The target is the protein ElaA; the sequence shown may be one domain of it.

Target sequence: MMEIEWRDYAHHELDTTTLYSMLALRSQVFVVEQQCPYLDLDGLDLVGDNRHVLALHQQRVLACARILAPADAQSPVAIGRVVVSDEARGLRLGVALMQQALSSCEHHWPEHQQYLSAQAHLQGFYQQLGFTPYGDVYSEDGIPHISMQRGPSHA

Starting binder sequence: MKKMTKEEVYELLKEDLKGMYSYAYEKGTEEEKKKVSERIEKDSKLIAKAIVEGKSFAEFVKSNSLGGLSFVEEWYIDKAYEAALEKYRESQ

Backbone model:
Amino acid sequence: MMEIEWRDYAHHELDTTTLYSMLALRSQVFVVEQQCPYLDLDGLDLVGDNRHVLALHQQRVLACARILAPADAQSPVAIGRVVVSDEARGLRLGVALMQQALSSCEHHWPEHQQYLSAQAHLQGFYQQLGFTPYGDVYSEDGIPHISMQRGPSHA
Amino acid sequence: MKKMTKEEVYELLKEDLKGMYSYAYEKGTEEEKKKVSERIEKDSKLIAKAIVEGKSFAEFVKSNSLGGLSFVEEWYIDKAYEAALEKYRESQ
């Protein structure tokens, strides 16, 4: 039975081993498995008030999501770089990871909406989490995408 | 009180999985629709086989029979698998 330890890190709380493991997982999933040859390391992982939510098992990173702090009071908090390891297949970590990420967003930025860019045909997954699509479908990496936003829960 | 056959499980899965792919691609080209249909048929056959063999979703997905599923795609497959498994078991 695999036991999952959840962590919600400010970027500067990551030690080098954990950071490396997180980035290795993203590279394995996005580049190797999904063959998306884009610049995953975009300069935003270690700046400002950005955060990383991790699922750990025996110090290995099995899932991660990046939370980009809002740029100003009218901007949403962005969730991206959401990956689950092939090793965690069947553990249903995708929903749990998103729930942890949303909890982090609500705790740190309660006045802000959450934002993500979803593959258009997969938007139903995010709708179940409270996201609503908006705007037009656009192409990203040759795949149709749609913007989605959620919250804030109050008022 | 008729037991569900593997073919009946397969047909149920085909209808459920259409939601996953056709939900986002209803405006797709005829070529895109054909590719999705072929994937649905292939996936439905593999899932139906696993269900009648008594496999849990966790056992099925760990076998990686469907190949490179994202975690969102896995979520959709999970829902279809559990719904079909429930109906299959109720019919037995």

Every structure and every change in binding described below comes from a structure prediction model's judgement of the interface; nothing was measured in the laboratory.

**Step 1: Tyr25, Glu32 and Val61**

Entry — phenylalanine in place of Tyr25, leucine in place of Glu32 and alanine in place of Val61, binder against the target: a predicted improvement on the parent, meaning the best design so far, here the starting design. The triple mutant becomes the new parent. Residue 25, in the binder's helix 1, has no steady contact with the target before or after. In helix 2, Glu32 also makes none, whereas Leu32 rests against the target's His121. In helix 3, Ala61 keeps the contact with the target's Arg89 that Val61 had. Nearby, the binder's Leu66 now touches Arg89 and hydrogen-bonds to it through its backbone, and Glu73 reaches the target's Leu122, while Tyr76 loses a hydrogen bond to the backbone of Phe125. The new nonpolar contact at position 32 probably helps, but the three replacements are not separated.

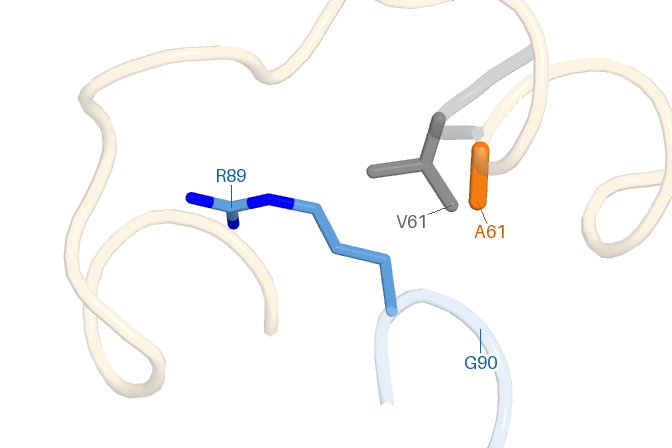
Alanine in place of the binder's Val61 (old side chain gray, new one orange), with the target's Arg89 and Gly90 in blue. Throughout, dashed lines are the polar contacts of just the one model drawn; the text follows the consensus of the predictions, so the two can differ.

**Step 2: Ser70**

What is modeled in this case is isoleucine in place of Ser70, and it appears to impair binding to the target severely. The parent is retained. Ser70 lies in the loop before the binder's helix 4, where it only grazes the target's Gln34 and Arg89. Ile70 settles against Gln34 and Leu122 instead. The binder's Tyr21 gains contact with Leu122 and Tyr76 with Phe125, but Glu74 loses its salt bridge with Arg89 and Trp75 loses its contact with Gly124. A likely reason is that a bulky, nonpolar side chain suits this partly polar spot poorly, and that the added contacts do not make up for the lost charge pairing.

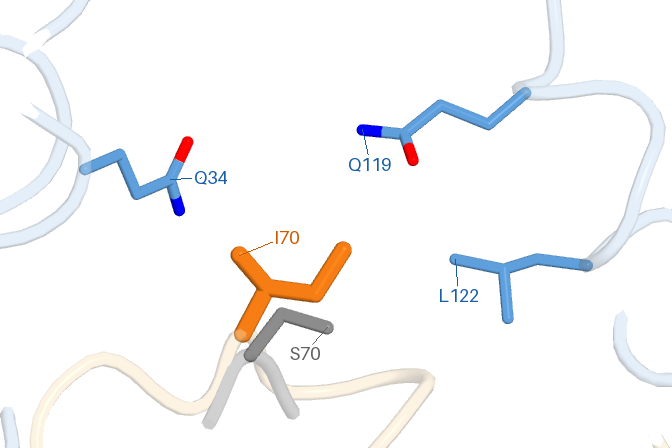
Isoleucine in place of the binder's Ser70, shown with the target's Gln34, Gln119 and Leu122.

**Step 3: Phe71**

Once valine takes the place of Phe71, the binder becomes, by prediction, a much weaker binder. The replacement is not carried forward. Phe71 opens the binder's helix 4 and lies against the target's Val82, Val84, Gly94 and Phe125. Val71 still touches Val84 and Gly94 and picks up Val83, but it no longer reaches Val82 or Phe125. Leu66 also loses its contact with Arg89. Small gains appear elsewhere: Tyr21 meets Leu122, Leu32 meets Pro144 and Tyr76 meets Phe125. Valine is nonpolar too, so the shortfall is probably one of size and aromatic surface.

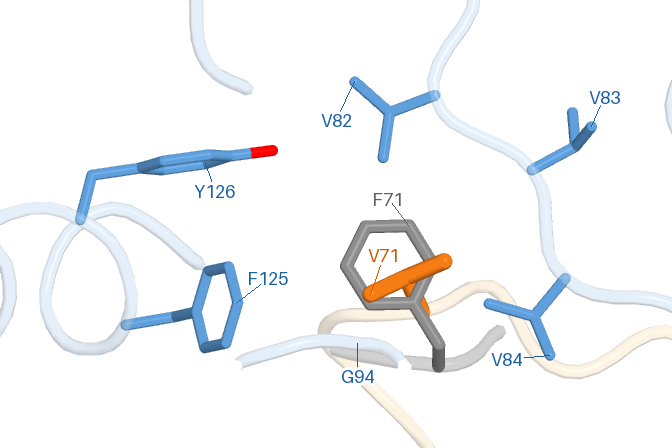
Valine in place of the binder's Phe71, shown with the target's Val82, Val83, Val84, Gly94, Phe125 and Tyr126.

**Step 4: Tyr23, Glu74 and Asp78**

In the presence of methionine in place of Tyr23, asparagine in place of Glu74 and glycine in place of Asp78, predicted binding to the target appears greatly diminished. The parent stays as it was. In helix 1, Tyr23 contacts the target's Ala120, His121 and Val137; Met23 keeps His121, adds Gln123 and loses the others. In helix 4, Glu74 pairs its charge with Arg89 and its side chain hydrogen-bonds to the backbone of Gly90. Asn74 still touches Arg89 and bonds to its backbone, but has no charge to offer. Asp78 forms a salt bridge with Arg92, which Gly78 can only graze. Leu66 also lets go of Arg89, and Leu32 shifts from His121 to Pro144, while Phe57 gains Gly90 and Arg92. The loss of negative charge opposite two arginines probably contributes, though the replacements cannot be told apart.

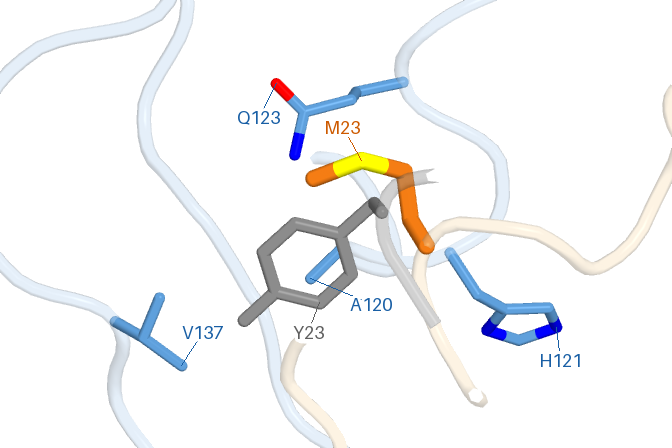
Methionine in place of the binder's Tyr23, shown with the target's Ala120, His121, Gln123 and Val137.

**Step 5: Trp75**

Binding to the target under phenylalanine in place of Trp75 is, by prediction, badly impaired, and the parent is kept. Trp75, in helix 4, spans the target's Gly124, Phe125 and Gln128. Phe75 holds on to Phe125 and finds Val95, but gives up Gly124 and Gln128. Tyr76 compensates in part, touching Phe125 and hydrogen-bonding to its backbone through its side chain. Since the replacement is itself aromatic, the likely inference is that this position needs the greater size of tryptophan.

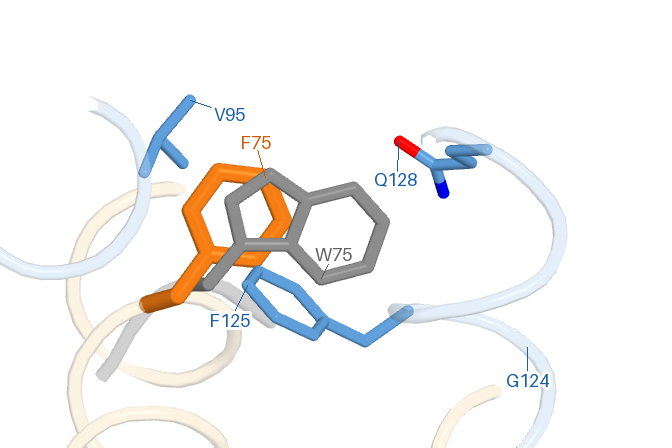
Phenylalanine in place of the binder's Trp75, shown with the target's Val95, Gly124, Phe125 and Gln128.

**Step 6: Tyr23, Leu66 and Glu74**

Entry — threonine in place of Tyr23, histidine in place of Leu66 and leucine in place of Glu74, binder against the target: a large predicted regression from the parent, which remains in place. Thr23 touches only the target's Gln123, giving up Ala120, His121 and Val137. In the loop between helices 3 and 4, Leu66 had been in contact with Arg89 and bonded to it through its backbone; His66 merely brushes Glu33. Leu74 still lies against Arg89, but without the salt bridge or the hydrogen bond to Gly90. Leu69 loses its backbone hydrogen bond to Arg89, and Trp75 loses Gly124. New contacts from Ala24 and Val36 to His121, and from Phe71 to Val83, do not offset this. The missing charge at position 74 is a plausible factor, but the three replacements act together.

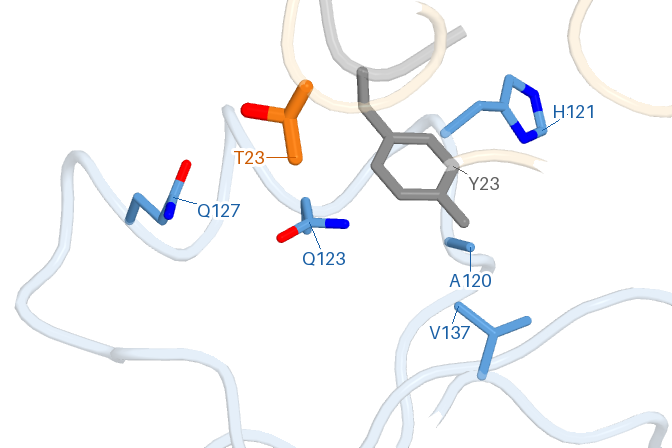
Threonine in place of the binder's Tyr23, shown with the target's Ala120, His121, Gln123, Gln127 and Val137.

**Step 7: Leu66, Glu73 and Tyr76**

What is modeled in this case is glutamine in place of Leu66, serine in place of Glu73 and methionine in place of Tyr76, and it appears to impair binding to the target severely. The parent is unchanged. In the parent, Leu66 holds Arg89, Glu73 touches Leu122, and Tyr76, in helix 4, lies against Leu122 while its side chain hydrogen-bonds to the backbone of Gly124. With the replacements, the binder is no longer placed reliably on the target, so no new contacts can be read. Methionine cannot make the hydrogen bond that Tyr76 makes, which may matter, but the blame cannot be divided.

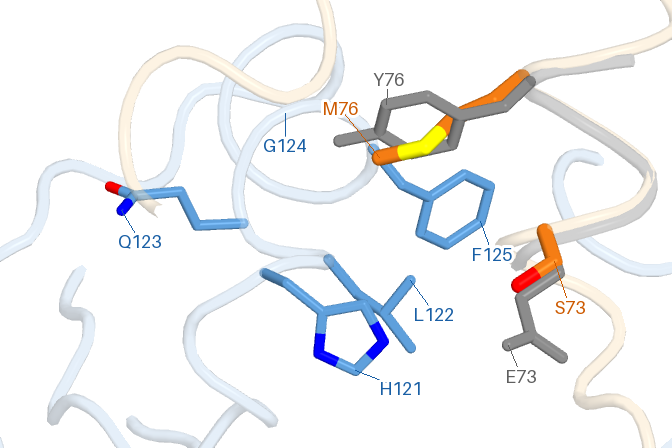
Methionine in place of the binder's Tyr76 and serine in place of Glu73, shown with the target's His121, Leu122, Gln123, Gly124 and Phe125.

**Step 8: Ala61, Leu69 and Asp78**

Once aspartate replaces Ala61, glutamate replaces Leu69 and methionine replaces Asp78, the binder becomes, by prediction, a much weaker binder. None of the three is kept. In the parent, Ala61 rests against Arg89, Leu69 bonds to Arg89 through its backbone from the loop, and Asp78 forms a salt bridge with Arg92. The model gives no dependable placement for the altered binder, so its contacts stay unknown. The loss of the charge facing Arg92 may contribute. Two new acids near Arg89 evidently do not rescue the combination, and no single replacement can be held responsible.

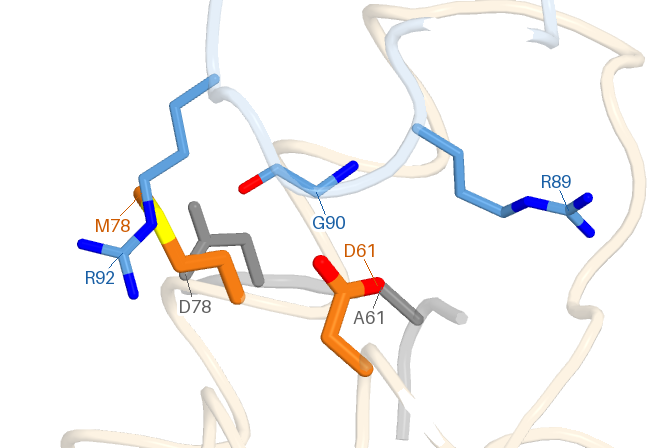
Aspartate in place of the binder's Ala61 and methionine in place of Asp78, shown with the target's Arg89, Gly90 and Arg92.

**Step 9: Leu69**

In the presence of isoleucine in place of Leu69, predicted binding to the target appears enhanced, and this design becomes the new parent. The position lies in the loop just before helix 4. Both leucine and isoleucine hydrogen-bond to the target's Arg89 through the backbone, and no other contact is seen to change. The contacts therefore do not explain the gain.

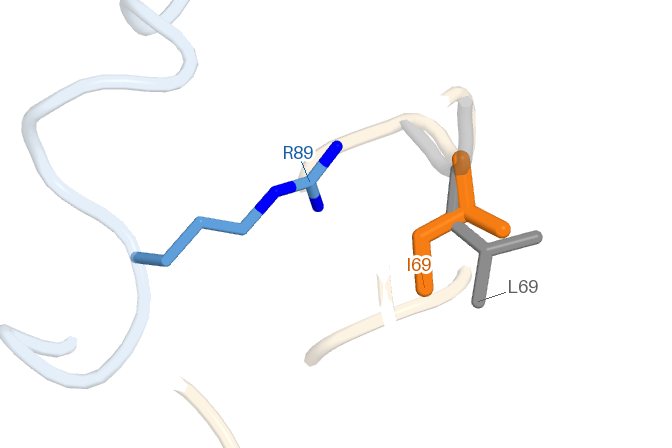
Isoleucine in place of the binder's Leu69, shown with the target's Arg89.

**Step 10: Glu74**

Binding to the target under lysine in place of Glu74 is, by prediction, badly impaired. The parent stands. Glu74 touches Arg89, forms a salt bridge with it, and hydrogen-bonds through its side chain to the backbone of Gly90. With Lys74 the model no longer settles on a trustworthy position for the binder, so the replacement's own contacts cannot be described. The probable cause is charge: lysine sets a positive group where the target already presents a positive arginine. Here the replacement is made alone, so the predicted loss belongs to this position.

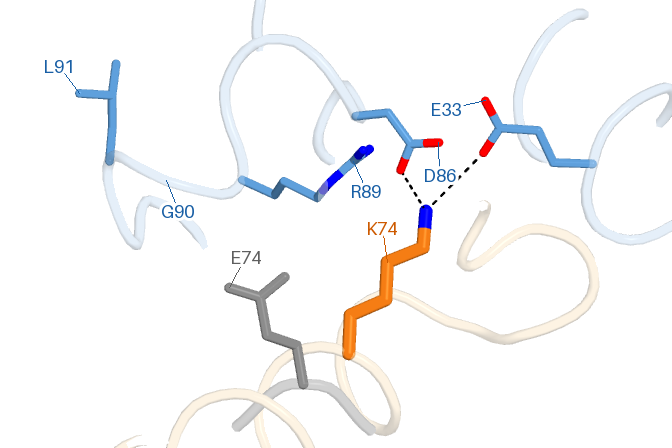
Lysine in place of the binder's Glu74, shown with the target's Glu33, Asp86, Arg89, Gly90 and Leu91.

**Step 11: Leu32**

Entry — isoleucine in place of Leu32, binder against the target: a large predicted regression from the parent, which is retained. Leu32, in helix 2, lies against His121; Ile32 touches Pro144 instead. Ala24 takes up contact with His121, but Glu73 loses Leu122 and Tyr76 loses its hydrogen bond to the backbone of Gly124. The two side chains are equally nonpolar and similar in size, so the difference probably lies in their shape, though the contacts alone hardly account for so large a drop.

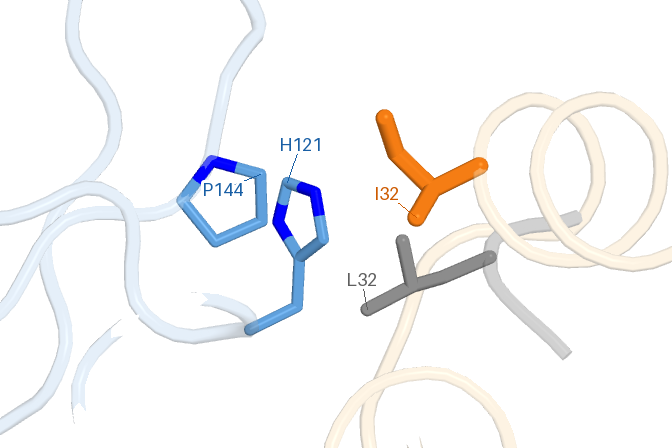
Isoleucine in place of the binder's Leu32, shown with the target's His121 and Pro144.

**Step 12: Tyr23**

What is modeled in this case is valine in place of Tyr23, and it appears to impair binding to the target severely. The parent does not change. Val23 keeps Ala120 and His121 and gains Gln123, but loses Val137. This time the position is altered by itself, so the predicted loss can be assigned to it. The likely reason is that valine lacks the size and aromatic ring of tyrosine.

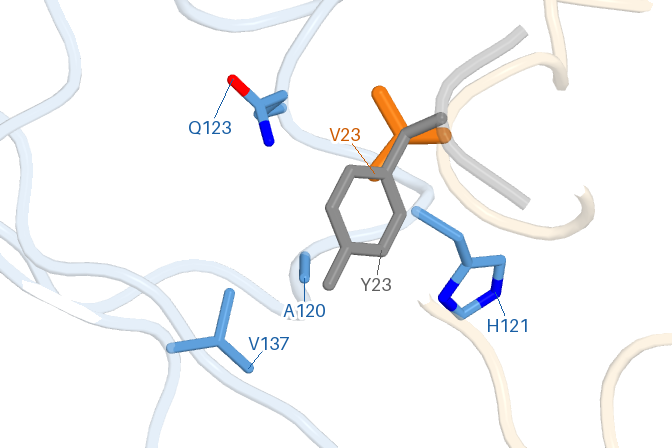
Valine in place of the binder's Tyr23, shown with the target's Ala120, His121, Gln123 and Val137.

**Step 13: Lys62, Leu66 and Glu82**

Once arginine replaces Lys62, glutamate replaces Leu66 and lysine replaces Glu82, the binder becomes, by prediction, a much weaker binder. The parent is kept. Lys62, in helix 3, has only glancing contact with the target's Glu87 and Arg89, and Arg62 does little more than graze Arg89. Glu66 loses both the contact and the backbone hydrogen bond that Leu66 has with Arg89, although Ile69 now touches that arginine. Farther along helix 4, Glu82 forms a salt bridge with Arg92, while Lys82 makes no steady contact. Placing a positive charge near Arg92 is probably unfavorable, but the separate effects remain unresolved.

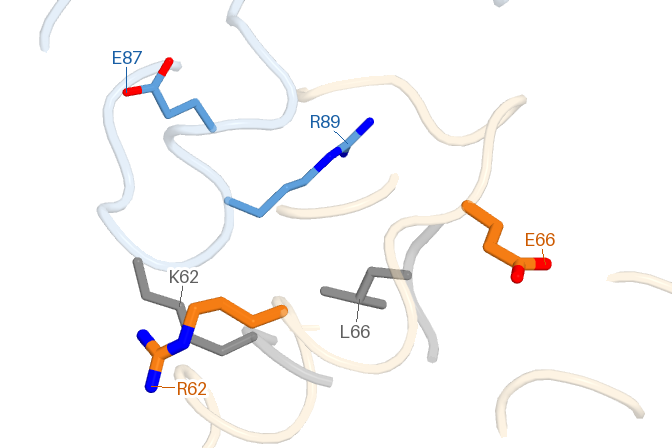
Arginine in place of the binder's Lys62 and glutamate in place of Leu66, shown with the target's Glu87 and Arg89.

**Step 14: Tyr23**

In the presence of tryptophan in place of Tyr23, predicted binding to the target appears enhanced, and the design becomes the new parent. Trp23 keeps all of tyrosine's contacts, with Ala120, His121 and Val137, and adds Pro144. Leu32 now reaches Pro144 as well. The larger aromatic side chain probably covers more of this mostly nonpolar patch.

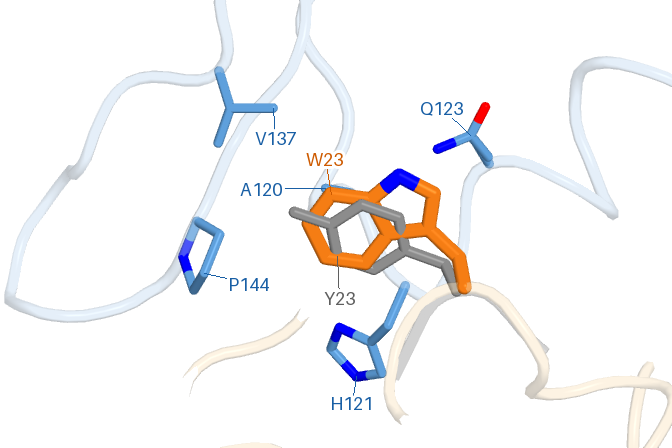
Tryptophan in place of the binder's Tyr23, shown with the target's Ala120, His121, Gln123, Val137 and Pro144.

**Step 15: Val72**

Binding to the target under lysine in place of Val72 is, by prediction, essentially preserved. With no gain to show, the replacement is not carried forward. Val72, in helix 4, touches the target's Leu122, Phe125 and Tyr126, and Lys72 touches the same residues. The side chain of Tyr76 exchanges a hydrogen bond to the backbone of Leu122 for one to the backbone of His121. The carbon chain of lysine can probably stand in for valine's nonpolar surface here.

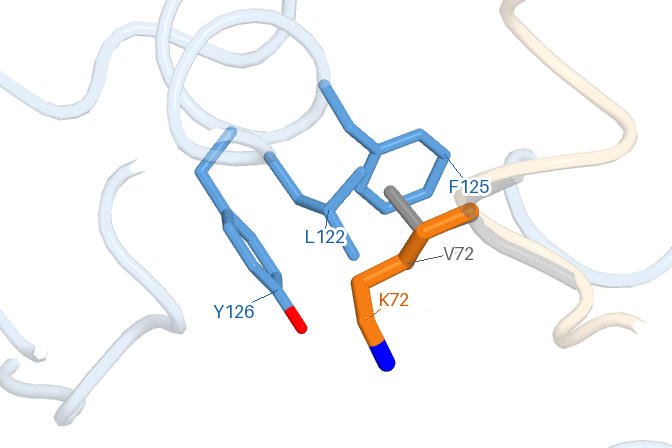
Lysine in place of the binder's Val72, shown with the target's Leu122, Phe125 and Tyr126.

**The best design**

The best design overall is the one from step 14. It differs from the starting binder by tryptophan at 23, phenylalanine at 25, leucine at 32, alanine at 61 and isoleucine at 69, and it is predicted to bind far better than the start.

Final binder sequence: MKKMTKEEVYELLKEDLKGMYSWAFEKGTEELKKKVSERIEKDSKLIAKAIVEGKSFAEFAKSNSLGGISFVEEWYIDKAYEAALEKYRESQ

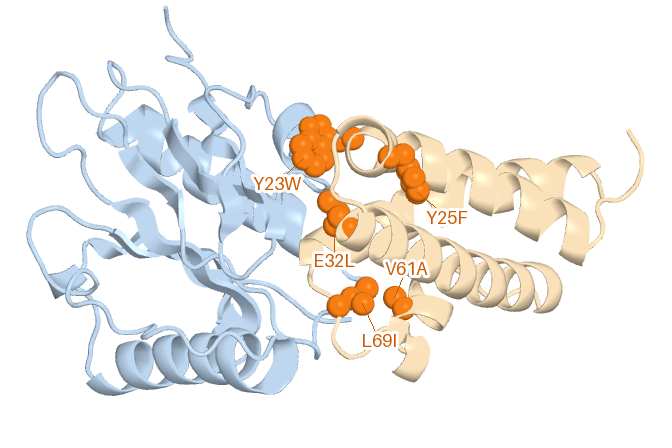
The whole final complex, with the target in pale blue, the binder in pale orange, and the side chains that differ from the start as orange spheres.

**What this target wants from a binder**

The predictions favor large aromatic side chains at three binder positions. Position 23 does best with tryptophan, against the target's Ala120, His121, Val137 and Pro144; tyrosine is second, and valine alone is much worse. Position 71 favors phenylalanine over valine, against Val82, Val84, Gly94 and Phe125. Position 75 favors tryptophan over phenylalanine, beside Phe125 and Gln128.

They also favor negative charge opposite the target's arginines. Glutamate at 74 pairs with Arg89, and lysine there is strongly disfavored. Asp78 and Glu82 both pair with Arg92; replacing them accompanies large predicted losses, but always alongside other changes, so their individual worth is less certain.

Smaller choices count too. Position 32 favors leucine over isoleucine, near His121 and Pro144. Position 69 favors isoleucine over leucine, for reasons the contacts do not show. Position 70 is better left as serine than filled with isoleucine. Leu66 and Tyr76 look worth keeping, though they are tested only in combinations. Position 72 tolerates either valine or lysine.

What the predictions advise against is shrinking the aromatic residues, putting positive charge near Arg89 or Arg92, and adding nonpolar bulk at position 70.